The site on this Lactobacillus DNA-packaging protein posed a problem of mixed chemistry. Its helices carried aromatic and aliphatic side chains among histidines and acidic residues, so a binder had to cover nonpolar surface without stranding polar groups away from water. The binder was a 120-residue nanobody, and the target sequence may represent a single domain of the protein. All structures and changes in binding were computed, and none was measured experimentally.

Target sequence: MSQAIGYGNQDQILNRKSLAEYFHVSPNSIDDWVNLGMPYIQLSKTKRFSTKSALKWLHGHEETKQNKKRPIHVINE

Starting nanobody: QVQLQESGGGLVQAGGSLRLSCAASGSISRIISADWDRQAPGKQRELVATIYPNGDAEYADSVKGRFTISRDNAKNTVYLQMNSLKPEDTAVYYCNALILLSRIRGRTYWGQGTQVTVSS

The predicted pose of the binder on its target:
Amino acid sequence: MSQAIGYGNQDQILNRKSLAEYFHVSPNSIDDWVNLGMPYIQLSKTKRFSTKSALKWLHGHEETKQNKKRPIHVINE
Amino acid sequence: QVQLQESGGGLVQAGGSLRLSCAASGSISRIISADWDRQAPGKQRELVATIYPNGDAEYADSVKGRFTISRDNAKNTVYLQMNSLKPEDTAVYYCNALILLSRIRGRTYWGQGTQVTVSS
Repeated sequence: MSQAIGYGNQDQILNRKSLAEYFHVSPNSIDDWVNLGMPYIQLSKTKRFSTKSALKWLHGHEETKQNKKRPIHVINE
Repeated sequence: QVQLQESGGGLVQAGGSLRLSCAASGSISRIISADWDRQAPGKQRELVATIYPNGDAEYADSVKGRFTISRDNAKNTVYLQMNSLKPEDTAVYYCNALILLSRIRGRTYWGQGTQVTVSS
């Protein structure tokens, strides 16, 4: 469990371009991550992304590849 | 191959300052996010600070207002500026970072830790 206080990173709901800017990656990276299973919110013909969900997915996606049997939350105890 | 290396630890008097560095070496695309943790003898490891992909930061209550996490993307380095140090800040400090190795491949890496000792 973290005891962090303050104004930490609030969850933001961003479009593809803004999410790419948030992570400092190209928008093509967002497309690739969606194809790999990154969650999104479908709004009619567009997608929106939660920054917290995307970051959590990136952590879990990487940990699943490296440690297939461990839960994502081992570090938080 | 990628490695994280902490530096900047040492012995300092209470009230003093130290700046820790966590440098990523090897072929990486970028650091996405990073944490500093610490572990004092006989205590559980605790999260000290987090820097998020956009540069926002979060801190443990015990260090808020005294510590600042930051990042230099050009140098692939994360910093922890520690001011107004107290004896209870004595611990081994570890960095860990979510790093993109390519457009679709990322991994979390851990450093070996650096000792910080604050004398009264």

Residues were numbered sequentially along each chain, without an antibody numbering scheme. Each mutant was made from, and compared with, the current lead, initially the starting nanobody.

The first mutant combined R to Y at position 30, Y to A at position 52 and D to P at position 56. In CDR1, R30 had rested against target H24; in CDR2, Y52 had touched target N9 and L55, and D56 target N9. With these mutations, the modelled complex seemed more loosely bound. No reliable pose emerged, so the loss of aromatic packing and the backbone constraint of proline remained only possible explanations.

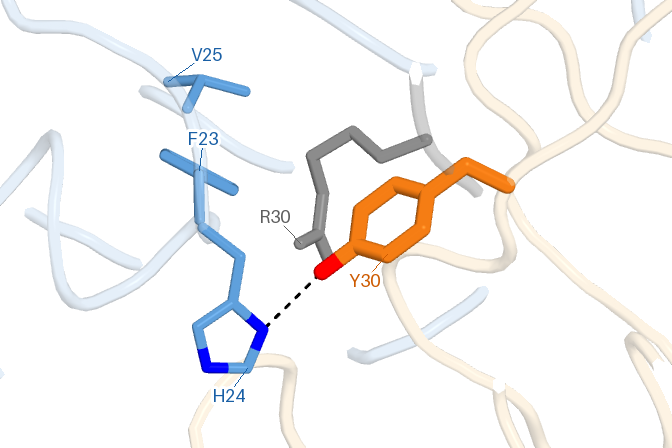
R to Y at position 30 beside target F23, H24 and V25, with the old side chain gray, the new one orange and target residues blue. Dashes in these pictures mark polar contacts in a single prediction; the discussion ignores those that don't recur across predictions.

N to A at position 54 shortened a CDR2 side chain that lay against target Y22. In the computational screen, this was predicted to weaken binding greatly. The nanobody could not be placed with confidence, which suggested that the asparagine mattered either for its contact with the ring or for the shape of the CDR2 turn.

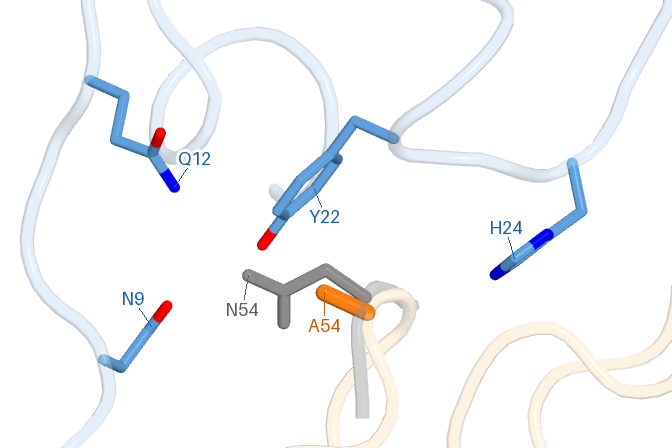
N to A at position 54, with target N9, Q12, Y22 and H24.

S to T at position 33, L to F at position 98 and T to S at position 108 were introduced together. Binder S33 had grazed target L55 and H59, while in CDR3, L98 had contacted target L58 and H59, and T108 had brushed target H59 and E62. The combination was expected to make the nanobody a more potent binder, and it became the current lead. Binder T33 hydrogen-bonded to target H59, F98 extended its packing to target E62, and S108 hydrogen-bonded to that glutamate through both backbone and side chain, although R103 lost contact with target S29. The broader ring and the polar bonds plausibly helped, but their contributions could not be separated.

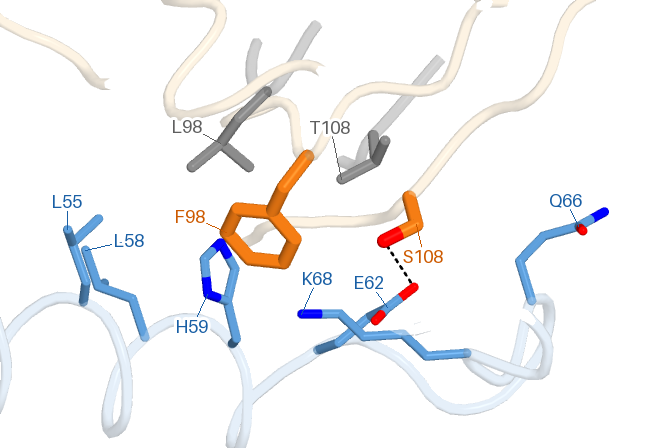
L to F at position 98 and T to S at position 108, with target L58, H59 and E62.

L to R at position 100 replaced a CDR3 leucine that sat against target W33. The predicted effect was much weaker binding. No dependable pose was obtained; a long, charged side chain was probably a poor substitute for compact nonpolar packing against the indole.

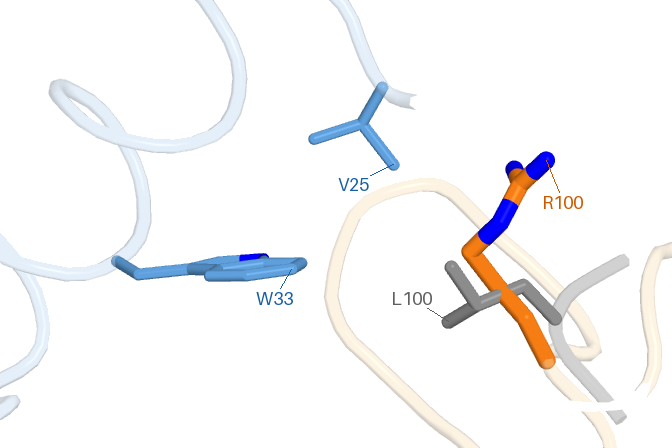
L to R at position 100, with target V25 and W33.

The next mutant carried Y to W at position 52, D to F at position 56 and F to V at position 98. Binder Y52 had contacted target N9 and L55, D56 had skimmed target G8 to Q10, and F98 had covered target L58, H59 and E62. The computed complex seemed far more loosely bound, and its geometry was uncertain. Crowding from larger rings in CDR2, lost coverage at position 98, or both could have been responsible.

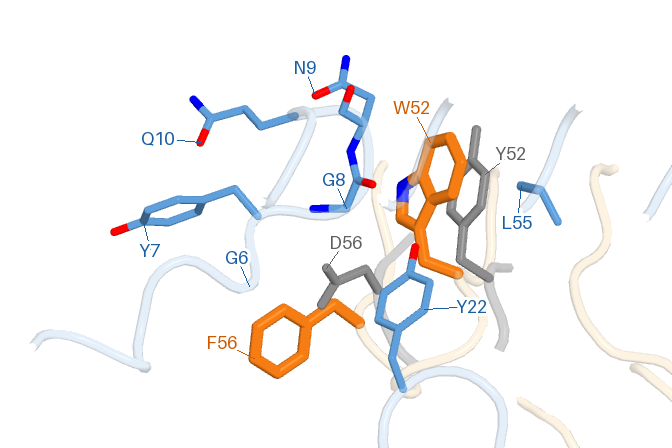
Y to W at position 52 and D to F at position 56, with target G8, N9, Y22 and L55.

R to T at position 30 removed an arginine that lay against target H24 and hydrogen-bonded to its backbone. This was predicted to strengthen binding, and the mutation was carried forward. Binder T30 only grazed target F23, H24 and V25, but the pose shifted, giving hydrogen bonds from the backbone of binder P53 to target H24 and from binder R103 to the backbone of target N28. The benefit therefore appeared indirect, with the shorter side chain perhaps letting other loops settle more favorably.

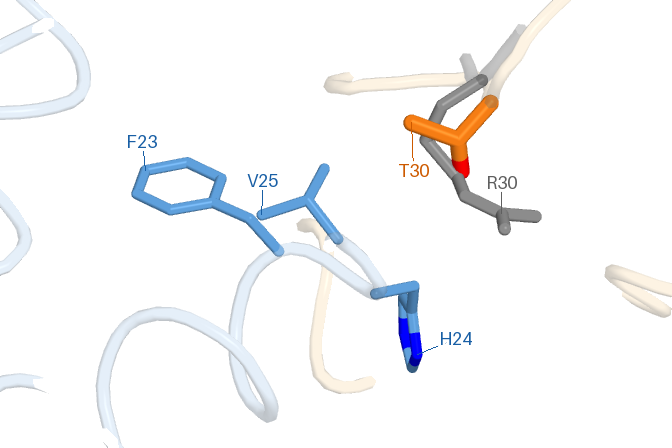
R to T at position 30, with target F23, H24 and V25.

T to S at position 33 was then combined with P to L at position 53 and D to I at position 56. Binder T33 had hydrogen-bonded to target H59, and D56 had touched target G8. Binder P53 had nestled against target Y22, F23 and L55, its backbone bonded to target H24. The mutant was predicted to bind far less potently than the current lead. Its contacts could not be assigned reliably. Loss of the proline's compact fit and rigidity was a plausible cause, though not an isolated one.

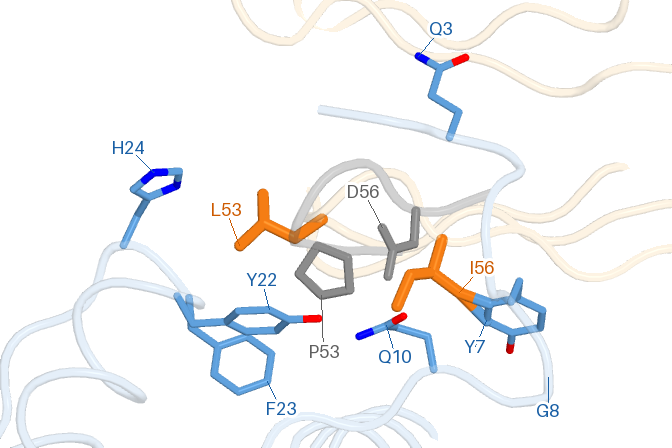
P to L at position 53 and D to I at position 56, with target G8, Y22, F23 and H24.

G to Y at position 106 added a ring to a CDR3 residue that shared a main-chain hydrogen bond with target E63. The expected effect was weaker binding. The tyrosine kept that bond and reached target L58, H61 and E62, but the nanobody shifted. Accommodating the ring may have cost more than the added packing returned.

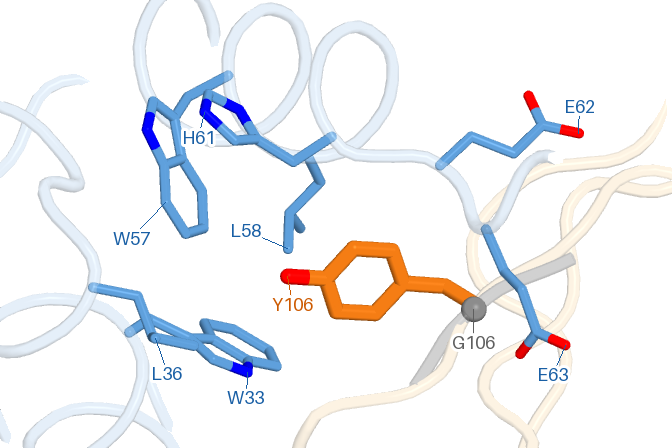
G to Y at position 106, with target L58, H61, E62 and E63.

D to S at position 56 removed a carboxylate that lay against target G8. With serine, the modelled complex seemed about as tightly bound, and the current lead was retained. Binder S56 only brushed target G8 and N9, suggesting that neither the aspartate's charge nor its packing contributed much.

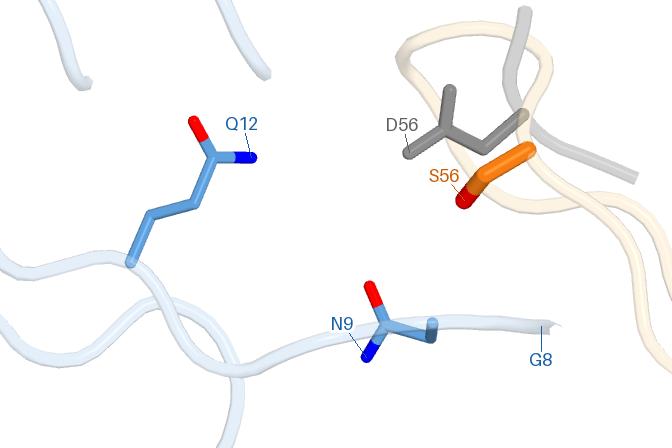
D to S at position 56, with target G8, N9 and Q12.

A to S at position 57 added a hydroxyl to a CDR2 residue in marginal contact with target G8. Binding was predicted to be essentially unchanged, and the mutation was not kept. The serine had no persistent target contact, consistent with a peripheral position, and binder R103 lost its bond to the backbone of target N28 at no evident cost.

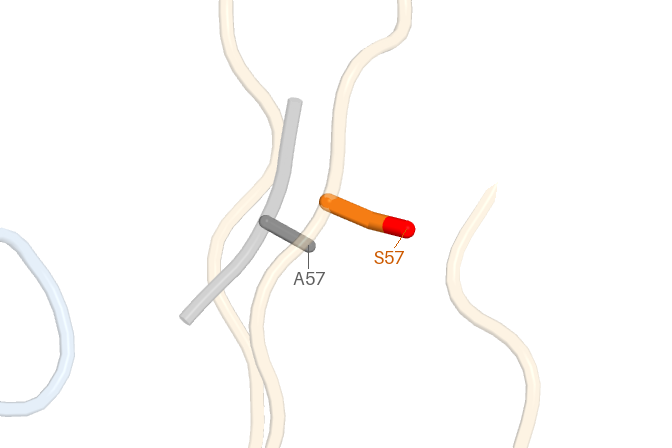
A to S at position 57, with no target residue close enough to be drawn.

Another mutant combined F to I at position 98, R to E at position 103 and G to L at position 106. Binder F98 had covered target L58, H59 and E62, and G106 had bonded to the main chain of target E63. Binder R103 had formed a salt bridge with target D32 and hydrogen bonds with target N28 and W33. These mutations were expected to render the nanobody much less potent at binding. Binder E103 now placed a negative charge near target D32, I98 retained only target H59, and S108 lost its side-chain bond to target E62, although L106 gained contact with target L58. Repulsion and reduced packing at position 98 were both likely contributors.

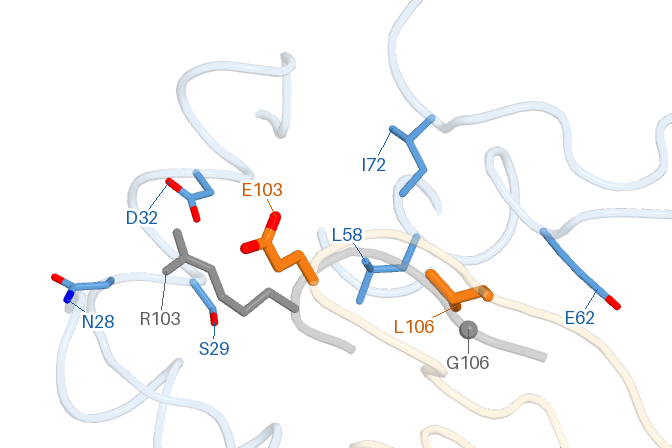
R to E at position 103 and G to L at position 106, with target N28, D32, L58 and E62.

F to Y at position 98 added a hydroxyl to the ring lying across target L58, H59 and E62. Predicted binding became neither appreciably stronger nor weaker, so phenylalanine stayed. The tyrosine preserved the packing and hydrogen-bonded to the backbone of target L58, a gain that perhaps only repaid the cost of removing water from the hydroxyl.

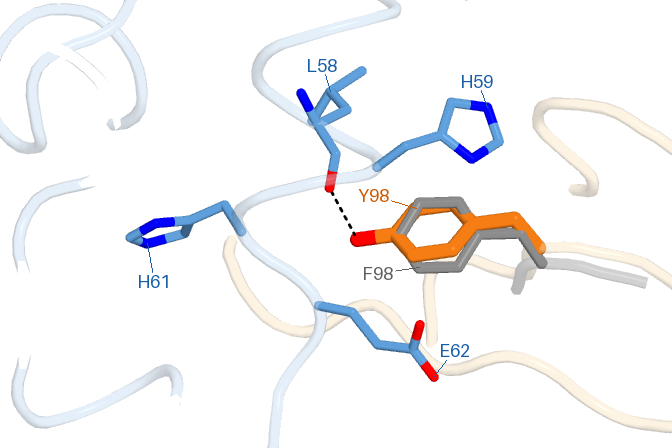
F to Y at position 98, with target L58, H59, H61 and E62.

G to V at position 106 placed a small branched side chain on the residue paired with the main chain of target E63. With valine, the modelled complex seemed more tightly bound, and this mutant became the current lead. Binder V106 kept the backbone bond and contacted target L58, H61 and E62. Elsewhere, binder R105 gained contact with target E63, while T33 lost its bond to target H59 and I104 its contact with target D32. Valine reached the same residues as tyrosine had without displacing the nanobody, which suggested a better match in size.

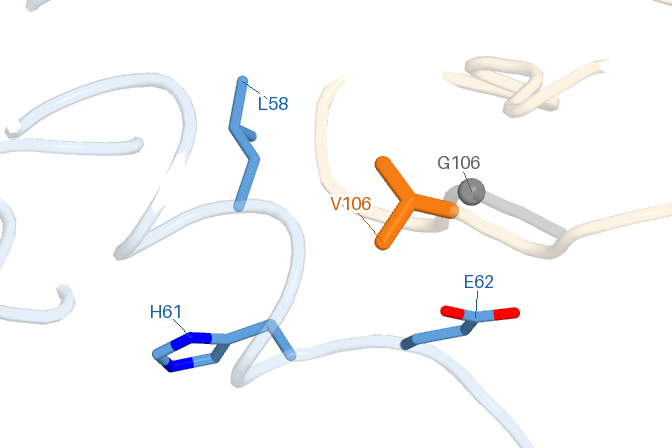
G to V at position 106, with target L58, H61 and E62.

P to Y at position 53 replaced the proline that rested on target Y22 and F23 and bonded through its backbone to target H24. The screen predicted a severe weakening of binding. As with the earlier mutant containing leucine here, no trustworthy pose was found. The larger residue may have crowded the target's rings or altered the CDR2 turn.

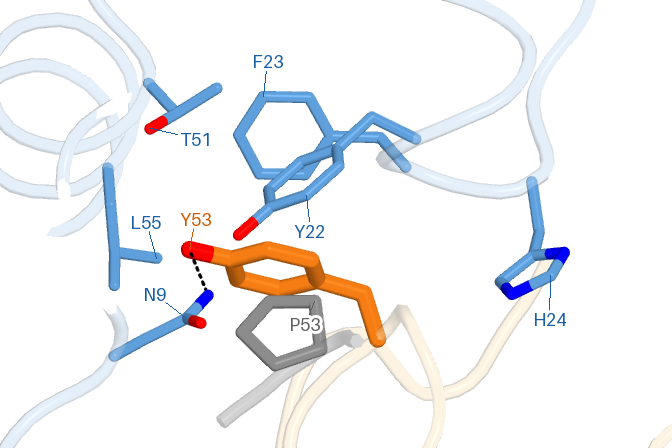
P to Y at position 53, with target Y22, F23, H24 and L55.

T to R at position 30, A to T at position 57 and I to T at position 104 were made together. Binder T30 had grazed target F23 to V25, A57 had brushed target G8, and I104 had leaned on target L36. The resulting nanobody was predicted to bind less potently. Binder R30 regained its contacts with target H24, T57 skimmed target Q3, and T104 touched target D32 and L36. However, the pose shifted, and binder framework residue N73 lost its packing and hydrogen bond with target H24. Competition from arginine for that histidine would fit the earlier result at position 30, although the other mutations may have contributed.

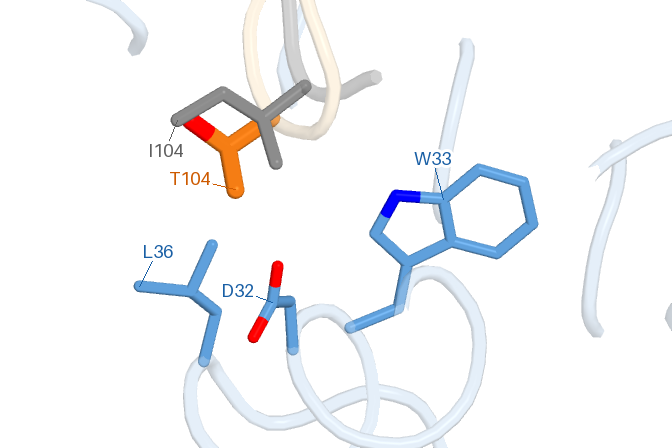
I to T at position 104, with target D32, W33 and L36.

I to M at position 104 put a longer, more flexible side chain at the contact with target L36. The computed effect on binding was negligible, and isoleucine was retained. Methionine reached target W33 as well as L36, with the extra contact possibly offset by the cost of ordering its chain.

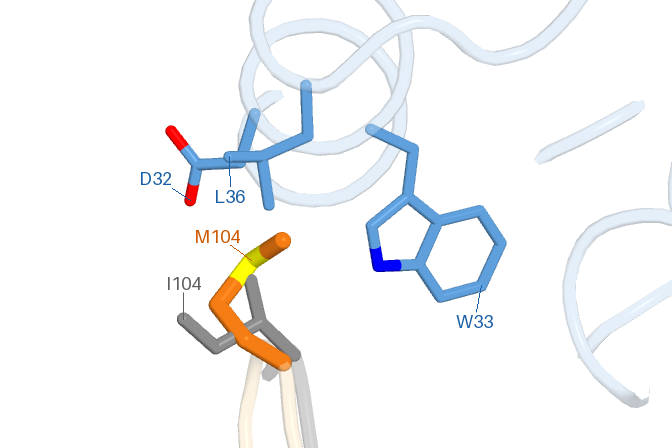
I to M at position 104, with target D32, W33 and L36.

T to A at position 30 was combined with I to V at position 32 and Y to N at position 52. Binder T30 had lightly touched target F23 to V25, I32 had rested on target F23, and Y52 on target N9 and L55. The predicted complex seemed far more loosely bound. Binder A30 remained marginal and V32 kept its contact, but N52 lost the tyrosine's partners and only grazed target Y7 and Y22. The pose moved, and binder V106 lost target H61. These changes pointed toward the missing ring, although position 52 was never mutated alone.

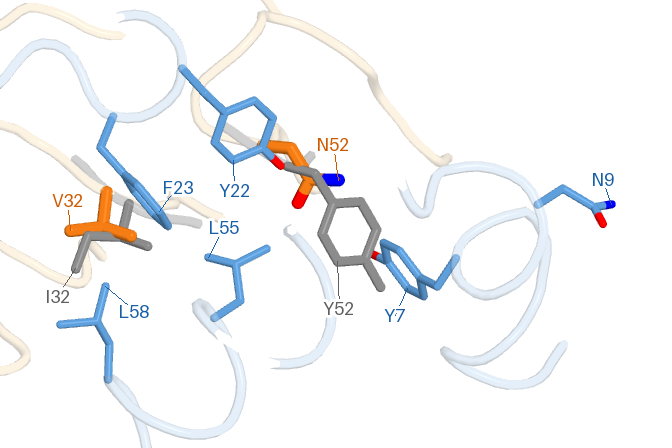
Y to N at position 52 and I to V at position 32, with target Y7, N9, Y22, F23 and L55.

R to V at position 107 removed a CDR3 positive charge that lay close to another, on target K68. This was predicted to weaken binding. The valine made only glancing contact with target E62 and E63. Relieving a like-charge pairing would ordinarily help, so the contacts did not explain the result.

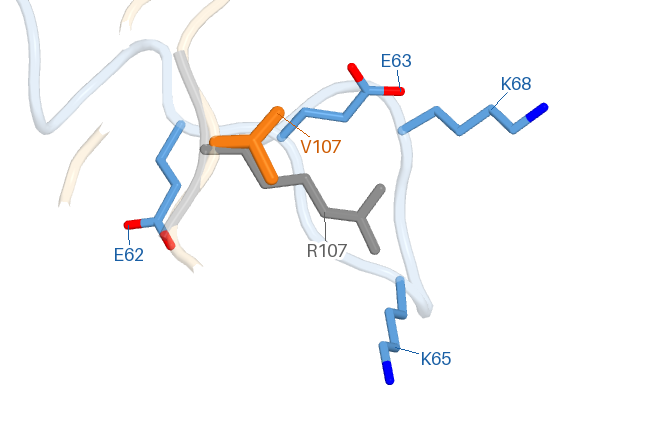
R to V at position 107, with target E62, E63, K65 and K68.

D to E at position 56 lengthened an acidic side chain that by then only brushed target G8 and Q12. The mutant was expected to bind about as potently as the current lead and was not adopted. Glutamate skimmed target G8, N9, Q10 and Q12, suggesting, as serine had, that this position was only loosely engaged.

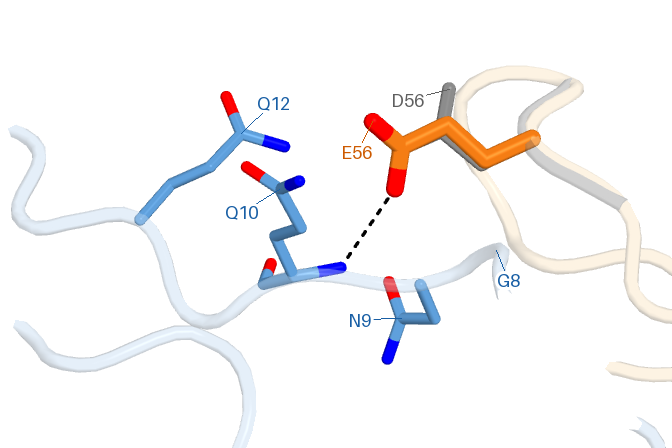
D to E at position 56, with the old binder laid onto the new pose beside target G8, N9, Q10 and Q12.

The best design overall carried R to T at position 30, S to T at position 33, L to F at position 98, G to V at position 106 and T to S at position 108. Its predicted binding was far better than that of the starting nanobody, and its interface was modelled with moderate confidence.

Final nanobody: QVQLQESGGGLVQAGGSLRLSCAASGSISTIITADWDRQAPGKQRELVATIYPNGDAEYADSVKGRFTISRDNAKNTVYLQMNSLKPEDTAVYYCNAFILLSRIRVRSYWGQGTQVTVSS

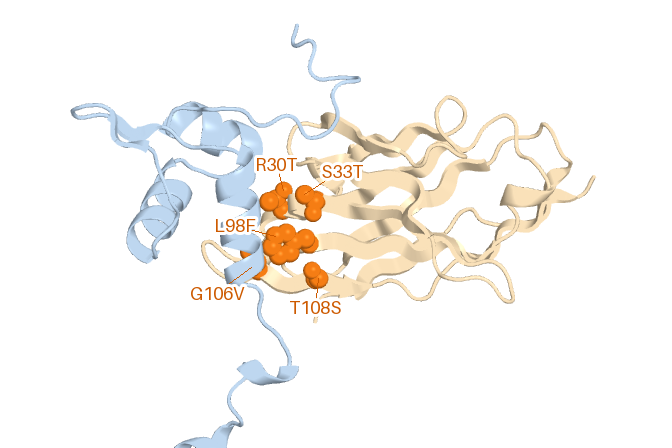
The whole final complex, with the target pale blue, the binder pale orange and side chains that differ from the start as orange spheres.

Taken together, the predictions favored closely sized nonpolar contacts bordered by polar partners. In CDR3, this meant an aromatic ring at position 98 over target L58, H59 and E62, leucine at 100 against target W33, isoleucine or methionine at 104 against target L36, and valine at 106 against target L58, H61 and E62. Binder R103 and R105 formed salt bridges with target D32 and E63, respectively, and binder S108 hydrogen-bonded to target E62. Outside CDR3, the favored design kept I32, P53 and N54 on the patch formed by target Y22 and F23, and Y52 against target N9 and L55, with hydrogen bonds from binder E58 to the backbone of target N9 and from binder N73 to target H24. Threonine was preferred to arginine at position 30, whereas positions 56 and 57 tolerated modest polar substitutions. The predictions argued against tyrosine at binder position 53 or 106, alanine at 54, arginine at 100 and valine at 107. Less directly, because the evidence came from combined mutations, they also disfavored replacing binder Y52, shrinking the side chain at 98 or placing an acid opposite target D32.